# Fitting an antibody to a DUF4157 protein

The starting design is an antibody Fv that sits against loops and nearby helices of a DUF4157 domain-containing protein from Bacteroidales. Every structure and binding outcome here comes from computation, not experiment.

Target: MKVYFSRFVPFRPFIAINLLGWIVVRSDHRGKVDEFLIRHEKIHTAQMRELLYVGFYLIYAVEWLVRRIAGGAGAYWRIGFEREAYAYQSQPSYLQERKHFAWLSYWRGR

Starting design: VH: QVQLVQSGAEVKKPGSSVKVSCKASGYTFIMYSINWVRQAPGQGLEWMGEIDLFYDRLYYNEKFKAKATITADKSTSTAYMELSSLRSEDTAVYYCAREGDGYNYAMQYWGQGTTVTVSS VL: DIQMTQSPSSLSASVGDRVTITCRASQDIDDLLNWYQQKPGKAPKLLIYYADNLASGVPSRFSGSGSGTDFTFTISSLQPEDIATYFCQQRDGIPYTFGGGTKVEIK

Numbering runs sequentially along each chain. Heavy-chain Phe54 and Tyr55 cover a largely hydrophobic target patch: Pro13, Phe14, Ile15, Tyr76, Trp77 and Tyr86. The third heavy-chain binding loop holds target Arg12 through a salt bridge and backbone hydrogen bonds, while the light chain meets target Arg7, Asp28 and Arg30. Each trial modifies the reference, the best design so far.

## Trial 1

What follows from heavy-chain Phe54Trp, Tyr59Phe and Tyr105Glu with light-chain Tyr50Phe? Heavy-chain Tyr105 lies against target Arg12, Arg26, Asp28 and His29.

The variant ranks lower. Glu105 forms a salt bridge with target Lys32 but leaves both arginines, Trp54 loses target Tyr76, and Phe50 cannot hydrogen-bond to target Asp28. These losses may outweigh the new bridge.

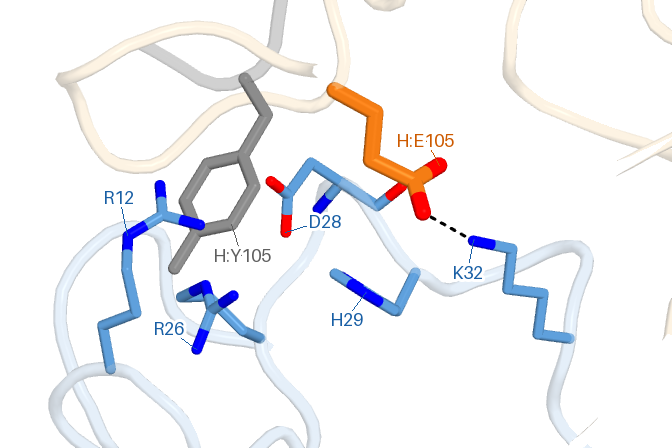
Heavy-chain Tyr105Glu near target Arg12, Asp28 and Lys32, with the old side chain gray, the new one orange and target residues blue. Dashes in these pictures mark polar contacts in a single prediction; the description keeps to bonds found in a majority of the models.

## Trial 2

Heavy-chain Phe54 touches target Pro13, Phe14, Tyr76 and Trp77. How do heavy-chain Phe54Met and Tyr59Leu fare with light-chain Tyr96Phe?

Predicted binding is much weaker. Leu59 and Phe96 both touch target Lys32, but Met54 loses target Tyr76, and light-chain hydrogen bonds to target Asp28 disappear. A flexible chain may cover the aromatic patch less well than a phenyl ring.

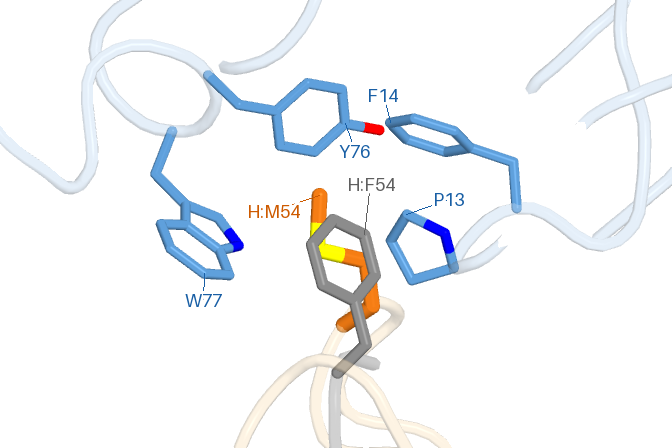
Heavy-chain Phe54Met beside target Pro13, Phe14, Tyr76 and Trp77.

## Trial 3

What about heavy-chain Tyr105Ser with light-chain Tyr96Phe? The first tyrosine rests on target Arg12, Arg26, Asp28 and His29; the second grazes target Lys32.

The ranking is essentially unchanged, and the reference stays. Ser105 hydrogen-bonds to target Asp28, perhaps offsetting the lost ring and lost light-chain bonds to that aspartate. Phe96 meets target Gly31.

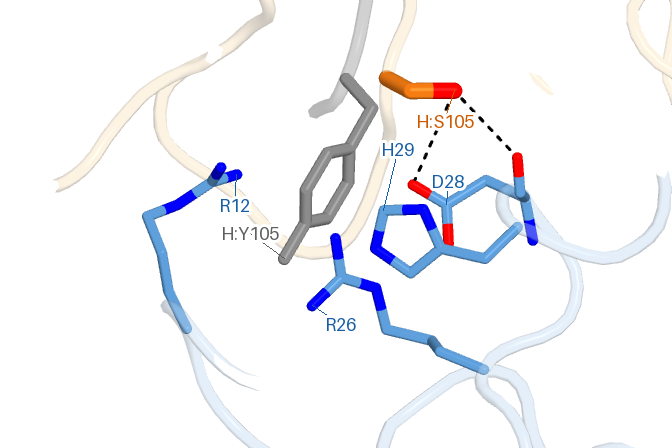
Heavy-chain Tyr105Ser with target Arg12, Arg26, Asp28 and His29.

## Trial 4

Heavy-chain Glu50 pairs with target Lys32, and light-chain Arg91 bonds to the backbone of target Asp28. What do heavy-chain Glu50Ser, Phe54Leu and Tyr103Phe do alongside light-chain Arg91Met?

They come out behind in the prediction. Phe103 adds target Arg7 and Phe11, but Leu54 misses target Tyr76 and Trp77, and Met91 finds no stable partner. Ser50 trades the salt bridge for a hydrogen bond. Any of these losses could contribute.

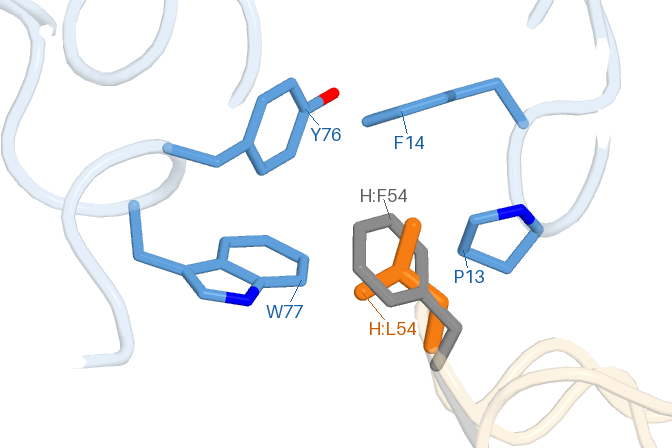
Heavy-chain Phe54Leu beside target Pro13, Phe14, Tyr76 and Trp77.

## Trial 5

How do heavy-chain Tyr32Glu and Tyr105His with light-chain Arg91Tyr compare? Both outgoing tyrosines flank target Arg12.

By the model, this design is less likely to bind. Glu32 pairs with target Arg12 and His105 adds hydrogen bonds. However, target Asp28, now against Tyr91, loses light-chain Leu32 and Tyr50 and lies near heavy-chain Glu99, where the like charges may repel.

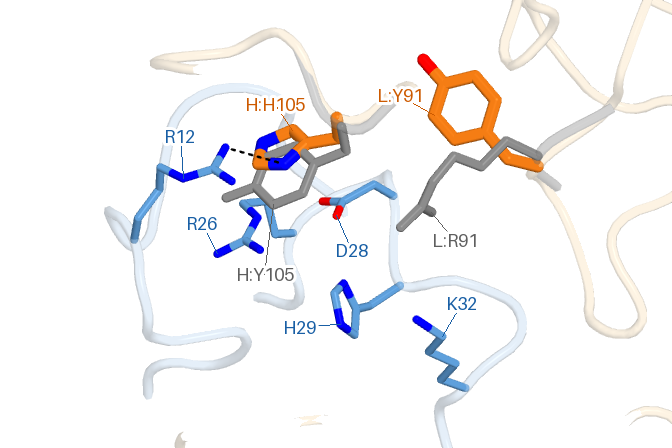
Heavy-chain Tyr105His and light-chain Arg91Tyr around target Arg12, Arg26 and Asp28.

## Trial 6

What happens with heavy-chain Phe54Gln, Tyr55His and Arg57Ser plus light-chain Tyr50Asn? The first two positions cover the hydrophobic patch, Arg57 pairs with target Asp34, and Tyr50 bonds to target Asp28.

The design ranks far lower. The model cannot place it reliably, so its contacts are unknown. Polar replacements plausibly suit the patch poorly.

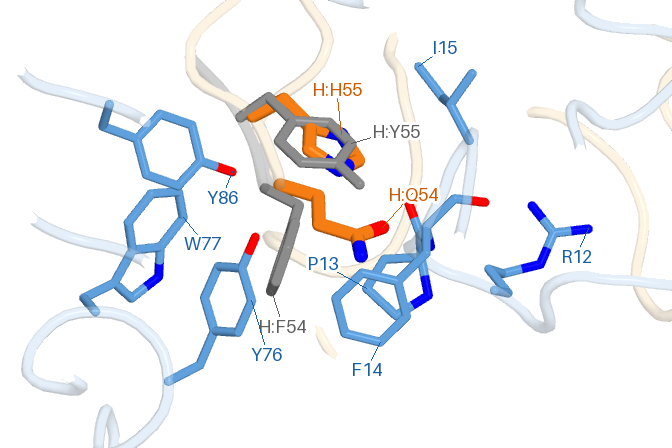
Heavy-chain Tyr55His and Phe54Gln, laid onto the reference pose, near target Phe14, Tyr76 and Trp77.

## Trial 7

Heavy-chain Asp52 grazes target Ile15, whose backbone bonds to heavy-chain Tyr55, and light-chain Arg91 sits near target Lys32. What comes of heavy-chain Asp52Leu and Tyr55Phe with light-chain Arg91Leu?

Predicted binding is stronger, and all three replacements enter the reference. Leu52 rests on target Ile15 and Lys32. Phe55 gives up the hydrogen bond and settles against target Pro13, Phe14, Tyr76 and Trp77. Better hydrophobic coverage and removal of a positive charge near target Lys32 may both help.

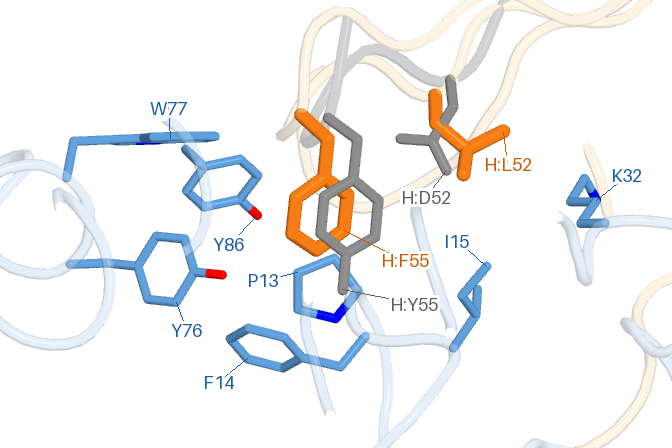
Heavy-chain Tyr55Phe and Asp52Leu with target Ile15, Lys32, Tyr76 and Trp77.

## Trial 8

Where do heavy-chain Leu52Gln, Phe55Tyr and Tyr103Asp lead? Leu52 and Phe55 occupy the patch, while Tyr103 touches target Phe8.

The variant falls behind in the prediction. Tyr55 recovers its backbone bond but leaves target Tyr76 and Trp77, Gln52 loses target Ile15, and Asp103 loses target Phe8. The bond probably cannot repay the lost nonpolar contact.

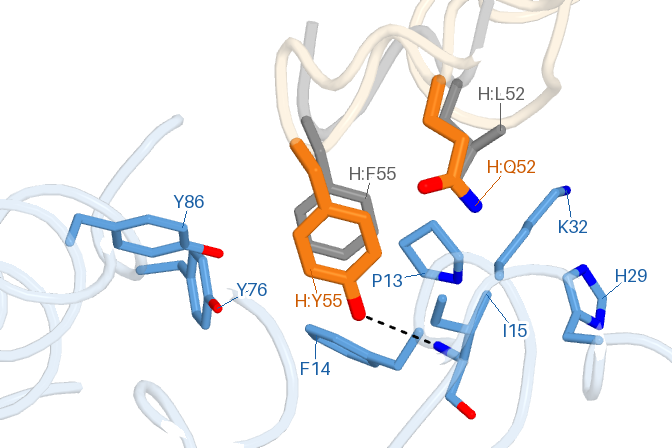
Heavy-chain Phe55Tyr and Leu52Gln near target Phe14, Ile15 and Tyr86.

## Trial 9

Heavy-chain Leu52 touches target Ile15 and Lys32, and light-chain Ile94 touches target Gly31. What if they undergo Leu52Arg and Ile94Thr?

Predicted binding weakens. Arg52 bonds to the backbone of target Pro13 but brings positive charge near target Lys32, while Thr94 only skims the surface. Repulsion and looser packing are both plausible causes.

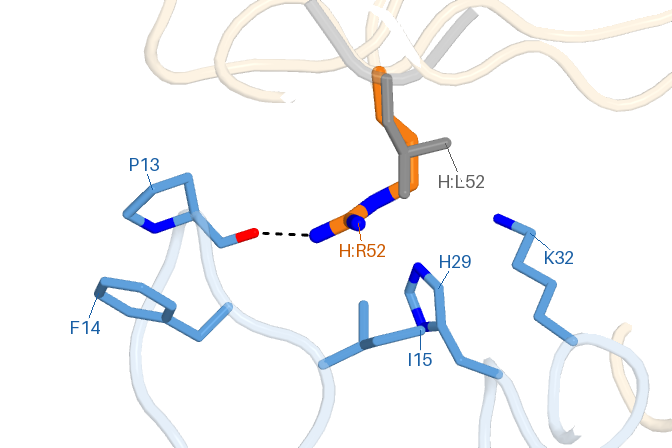
Heavy-chain Leu52Arg among target Pro13, Ile15 and Lys32.

## Trial 10

How do heavy-chain Met31Leu, Glu99Leu and Tyr105Phe fare with light-chain Tyr50His? Met31 touches target Pro13, Glu99 pairs with target Arg12, and both tyrosines meet target Asp28.

By the model, binding is far less likely, and no dependable pose emerges. Removing the negative partner of target Arg12 is a reasonable suspect, though this trial does not isolate it.

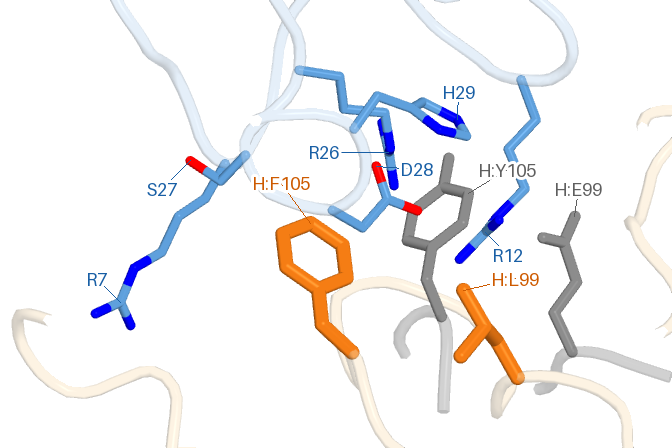
Heavy-chain Tyr105Phe and Glu99Leu with target Arg12, Arg26 and Asp28.

## Trial 11

What results from heavy-chain Leu53Thr and Glu99Asp with light-chain Asp92Trp and Ile94Leu? Leu53 has no steady contact, Glu99 and Asp92 pair with target Arg12 and Arg30 respectively, and Ile94 touches target Gly31.

This set ranks higher and becomes the reference. Asp99 keeps its salt bridge, Leu94 keeps its contact, and Trp92 lies against target Arg30. Heavy-chain Met31 and the backbone of heavy-chain Asn104 now also engage target Arg12. A fuller enclosure of one arginine and an aromatic face against the other may explain the gain.

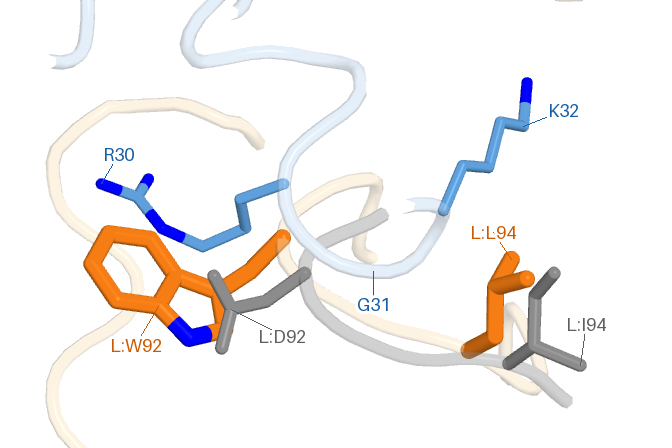
Light-chain Asp92Trp and Ile94Leu beside target Arg30, Gly31 and Lys32.

## Trial 12

What is the effect of light-chain Asn53Thr and Pro95Thr, where neither original residue steadily touches the target?

The pair comes out ahead in the prediction and is carried forward. Neither threonine makes steady contact either. Heavy-chain Leu52 and light-chain Leu32 and Leu91 pick up target Lys32, Ser27 and Asp28 respectively, while some packing on target Phe11 and Asp28 is lost. The effect may be indirect; the contacts do not clearly explain it.

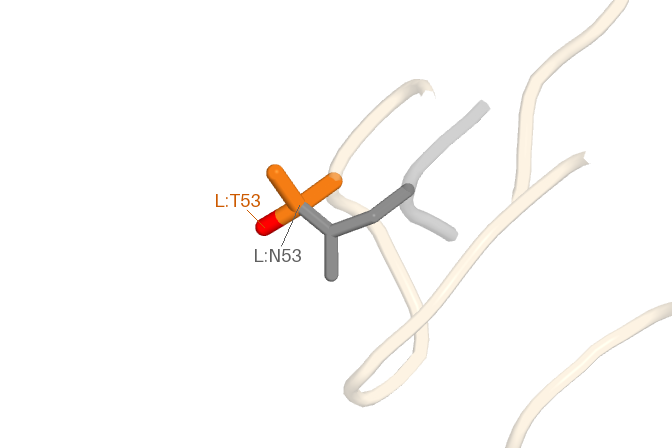
Light-chain Asn53Thr, with no target residue near enough to draw.

## Trial 13

How do heavy-chain Met31Tyr, Phe55Tyr and Tyr105Glu compare? Met31 and Tyr105 border target Arg12, and Phe55 covers target Phe14, Tyr76 and Trp77.

Predicted binding is far weaker. Tyr55 again leaves target Tyr76 and Trp77 to bond with target Ile15, and Glu105 puts negative charge beside target Asp28. Both shifts probably hurt, despite a backbone bond from Tyr31 to target Arg12.

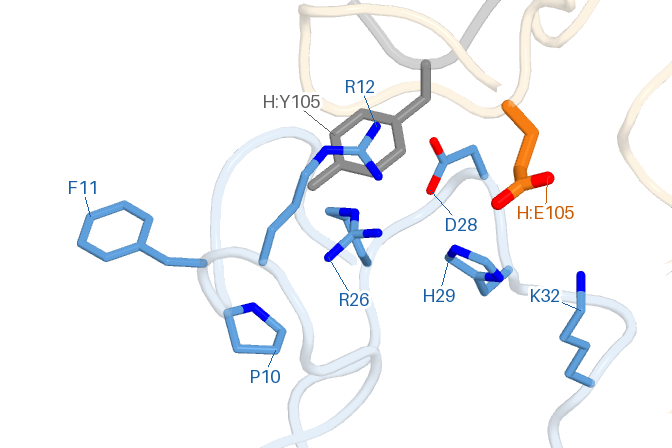
Heavy-chain Tyr105Glu near target Arg12, Arg26, Asp28 and His29.

## Trial 14

What follows from heavy-chain Arg57Ile, Asn104Leu and Tyr105Trp? Arg57 now just brushes target Ile15 and Tyr86, while the other two engage target Arg12.

The variant ranks much lower. Leu104 keeps the backbone bond and Trp105 adds target Ile15, but heavy-chain Leu52 loses target Lys32 and light-chain Leu94 loses target Gly31. The larger ring may displace its neighbors, though the contacts hardly explain so large a drop.

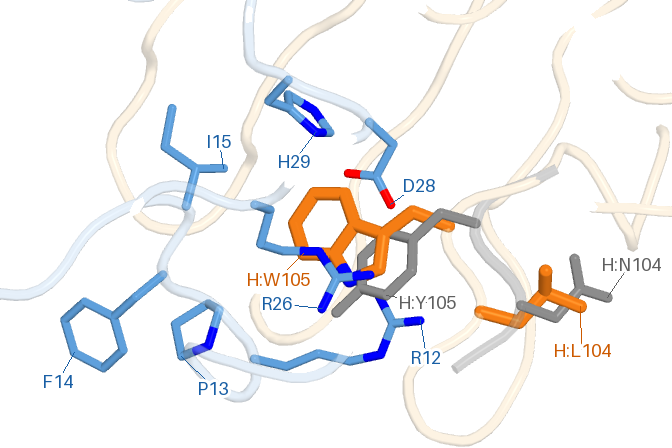
Heavy-chain Tyr105Trp and Asn104Leu with target Arg12, Ile15 and Asp28.

## Trial 15

Heavy-chain Phe55 covers the patch, and light-chain Trp92 meets target Arg30. What do heavy-chain Phe55Pro and Asn104Tyr do with light-chain Leu54Arg and Trp92Asp?

They come out far behind in the prediction. Pro55 touches the same residues and Asp92 restores its salt bridge, yet heavy-chain Leu52 leaves target Ile15 and Lys32. Proline's constrained backbone may reshape that loop.

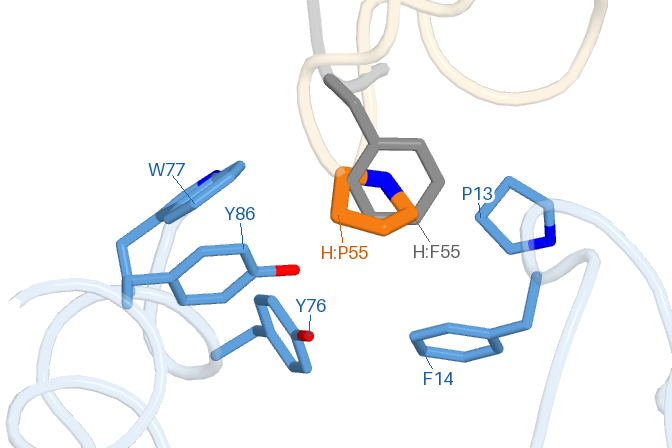
Heavy-chain Phe55Pro beside target Phe14, Tyr76 and Trp77.

## Trial 16

What about heavy-chain Phe55Ser and Gly100Glu? Phe55 meets target Phe14, Tyr76 and Trp77, and the Gly100 backbone bonds to target Arg12.

By the model, this design is much less likely to bind. Glu100 keeps the backbone bond, but Ser55 merely grazes target Trp77. Uncovering the patch is the likely cost, although replacing a flexible glycine could contribute.

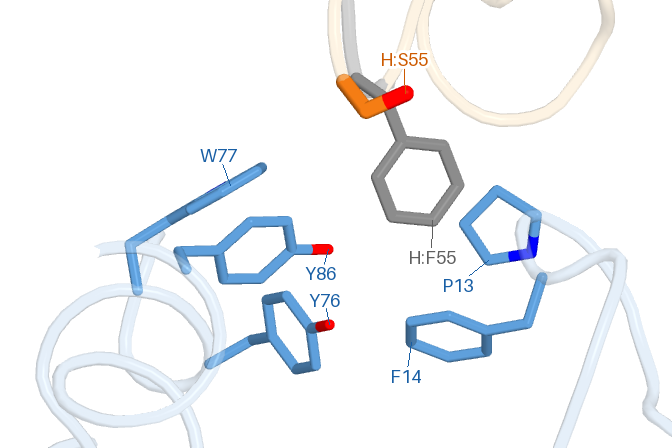
Heavy-chain Phe55Ser beside target Phe14, Tyr76 and Trp77.

## What this target wants

The best design comes from trial 12 and ranks far above the start, with a confidently predicted interface. It carries heavy-chain Asp52Leu, Leu53Thr, Tyr55Phe and Glu99Asp, and light-chain Asn53Thr, Arg91Leu, Asp92Trp, Ile94Leu and Pro95Thr.

Final design: VH: QVQLVQSGAEVKKPGSSVKVSCKASGYTFIMYSINWVRQAPGQGLEWMGEILTFFDRLYYNEKFKAKATITADKSTSTAYMELSSLRSEDTAVYYCARDGDGYNYAMQYWGQGTTVTVSS VL: DIQMTQSPSSLSASVGDRVTITCRASQDIDDLLNWYQQKPGKAPKLLIYYADTLASGVPSRFSGSGSGTDFTFTISSLQPEDIATYFCQQLWGLTYTFGGGTKVEIK

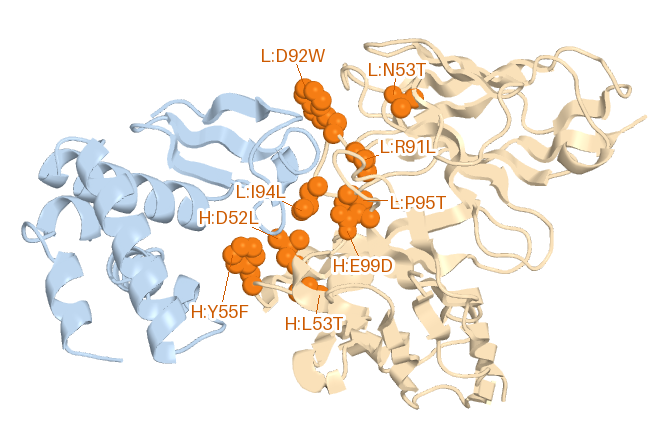
The final complex, with the target pale blue, the binder pale orange and side chains that differ from the start as orange spheres.

Because replacements always come in groups, preferences at single positions are inferences. The predictions favor hydrophobic heavy-chain Leu52, Phe54 and Phe55 over target Pro13, Phe14, Ile15, Tyr76 and Trp77. For target Arg12, they favor an acid at heavy-chain position 99, supported by backbone hydrogen bonds. The favored design also pairs heavy-chain Glu50 with target Lys32 and sets light-chain Leu91, Trp92 and Leu94 against target Asp28, Arg30 and Gly31. Heavy-chain position 105 keeps tyrosine, though serine appears tolerated in one combination.

The predictions disfavor designs that replace heavy-chain Phe54, put tyrosine, serine or proline in place of heavy-chain Phe55, remove the acid facing target Arg12, or bring like charges near target Asp28 or Lys32.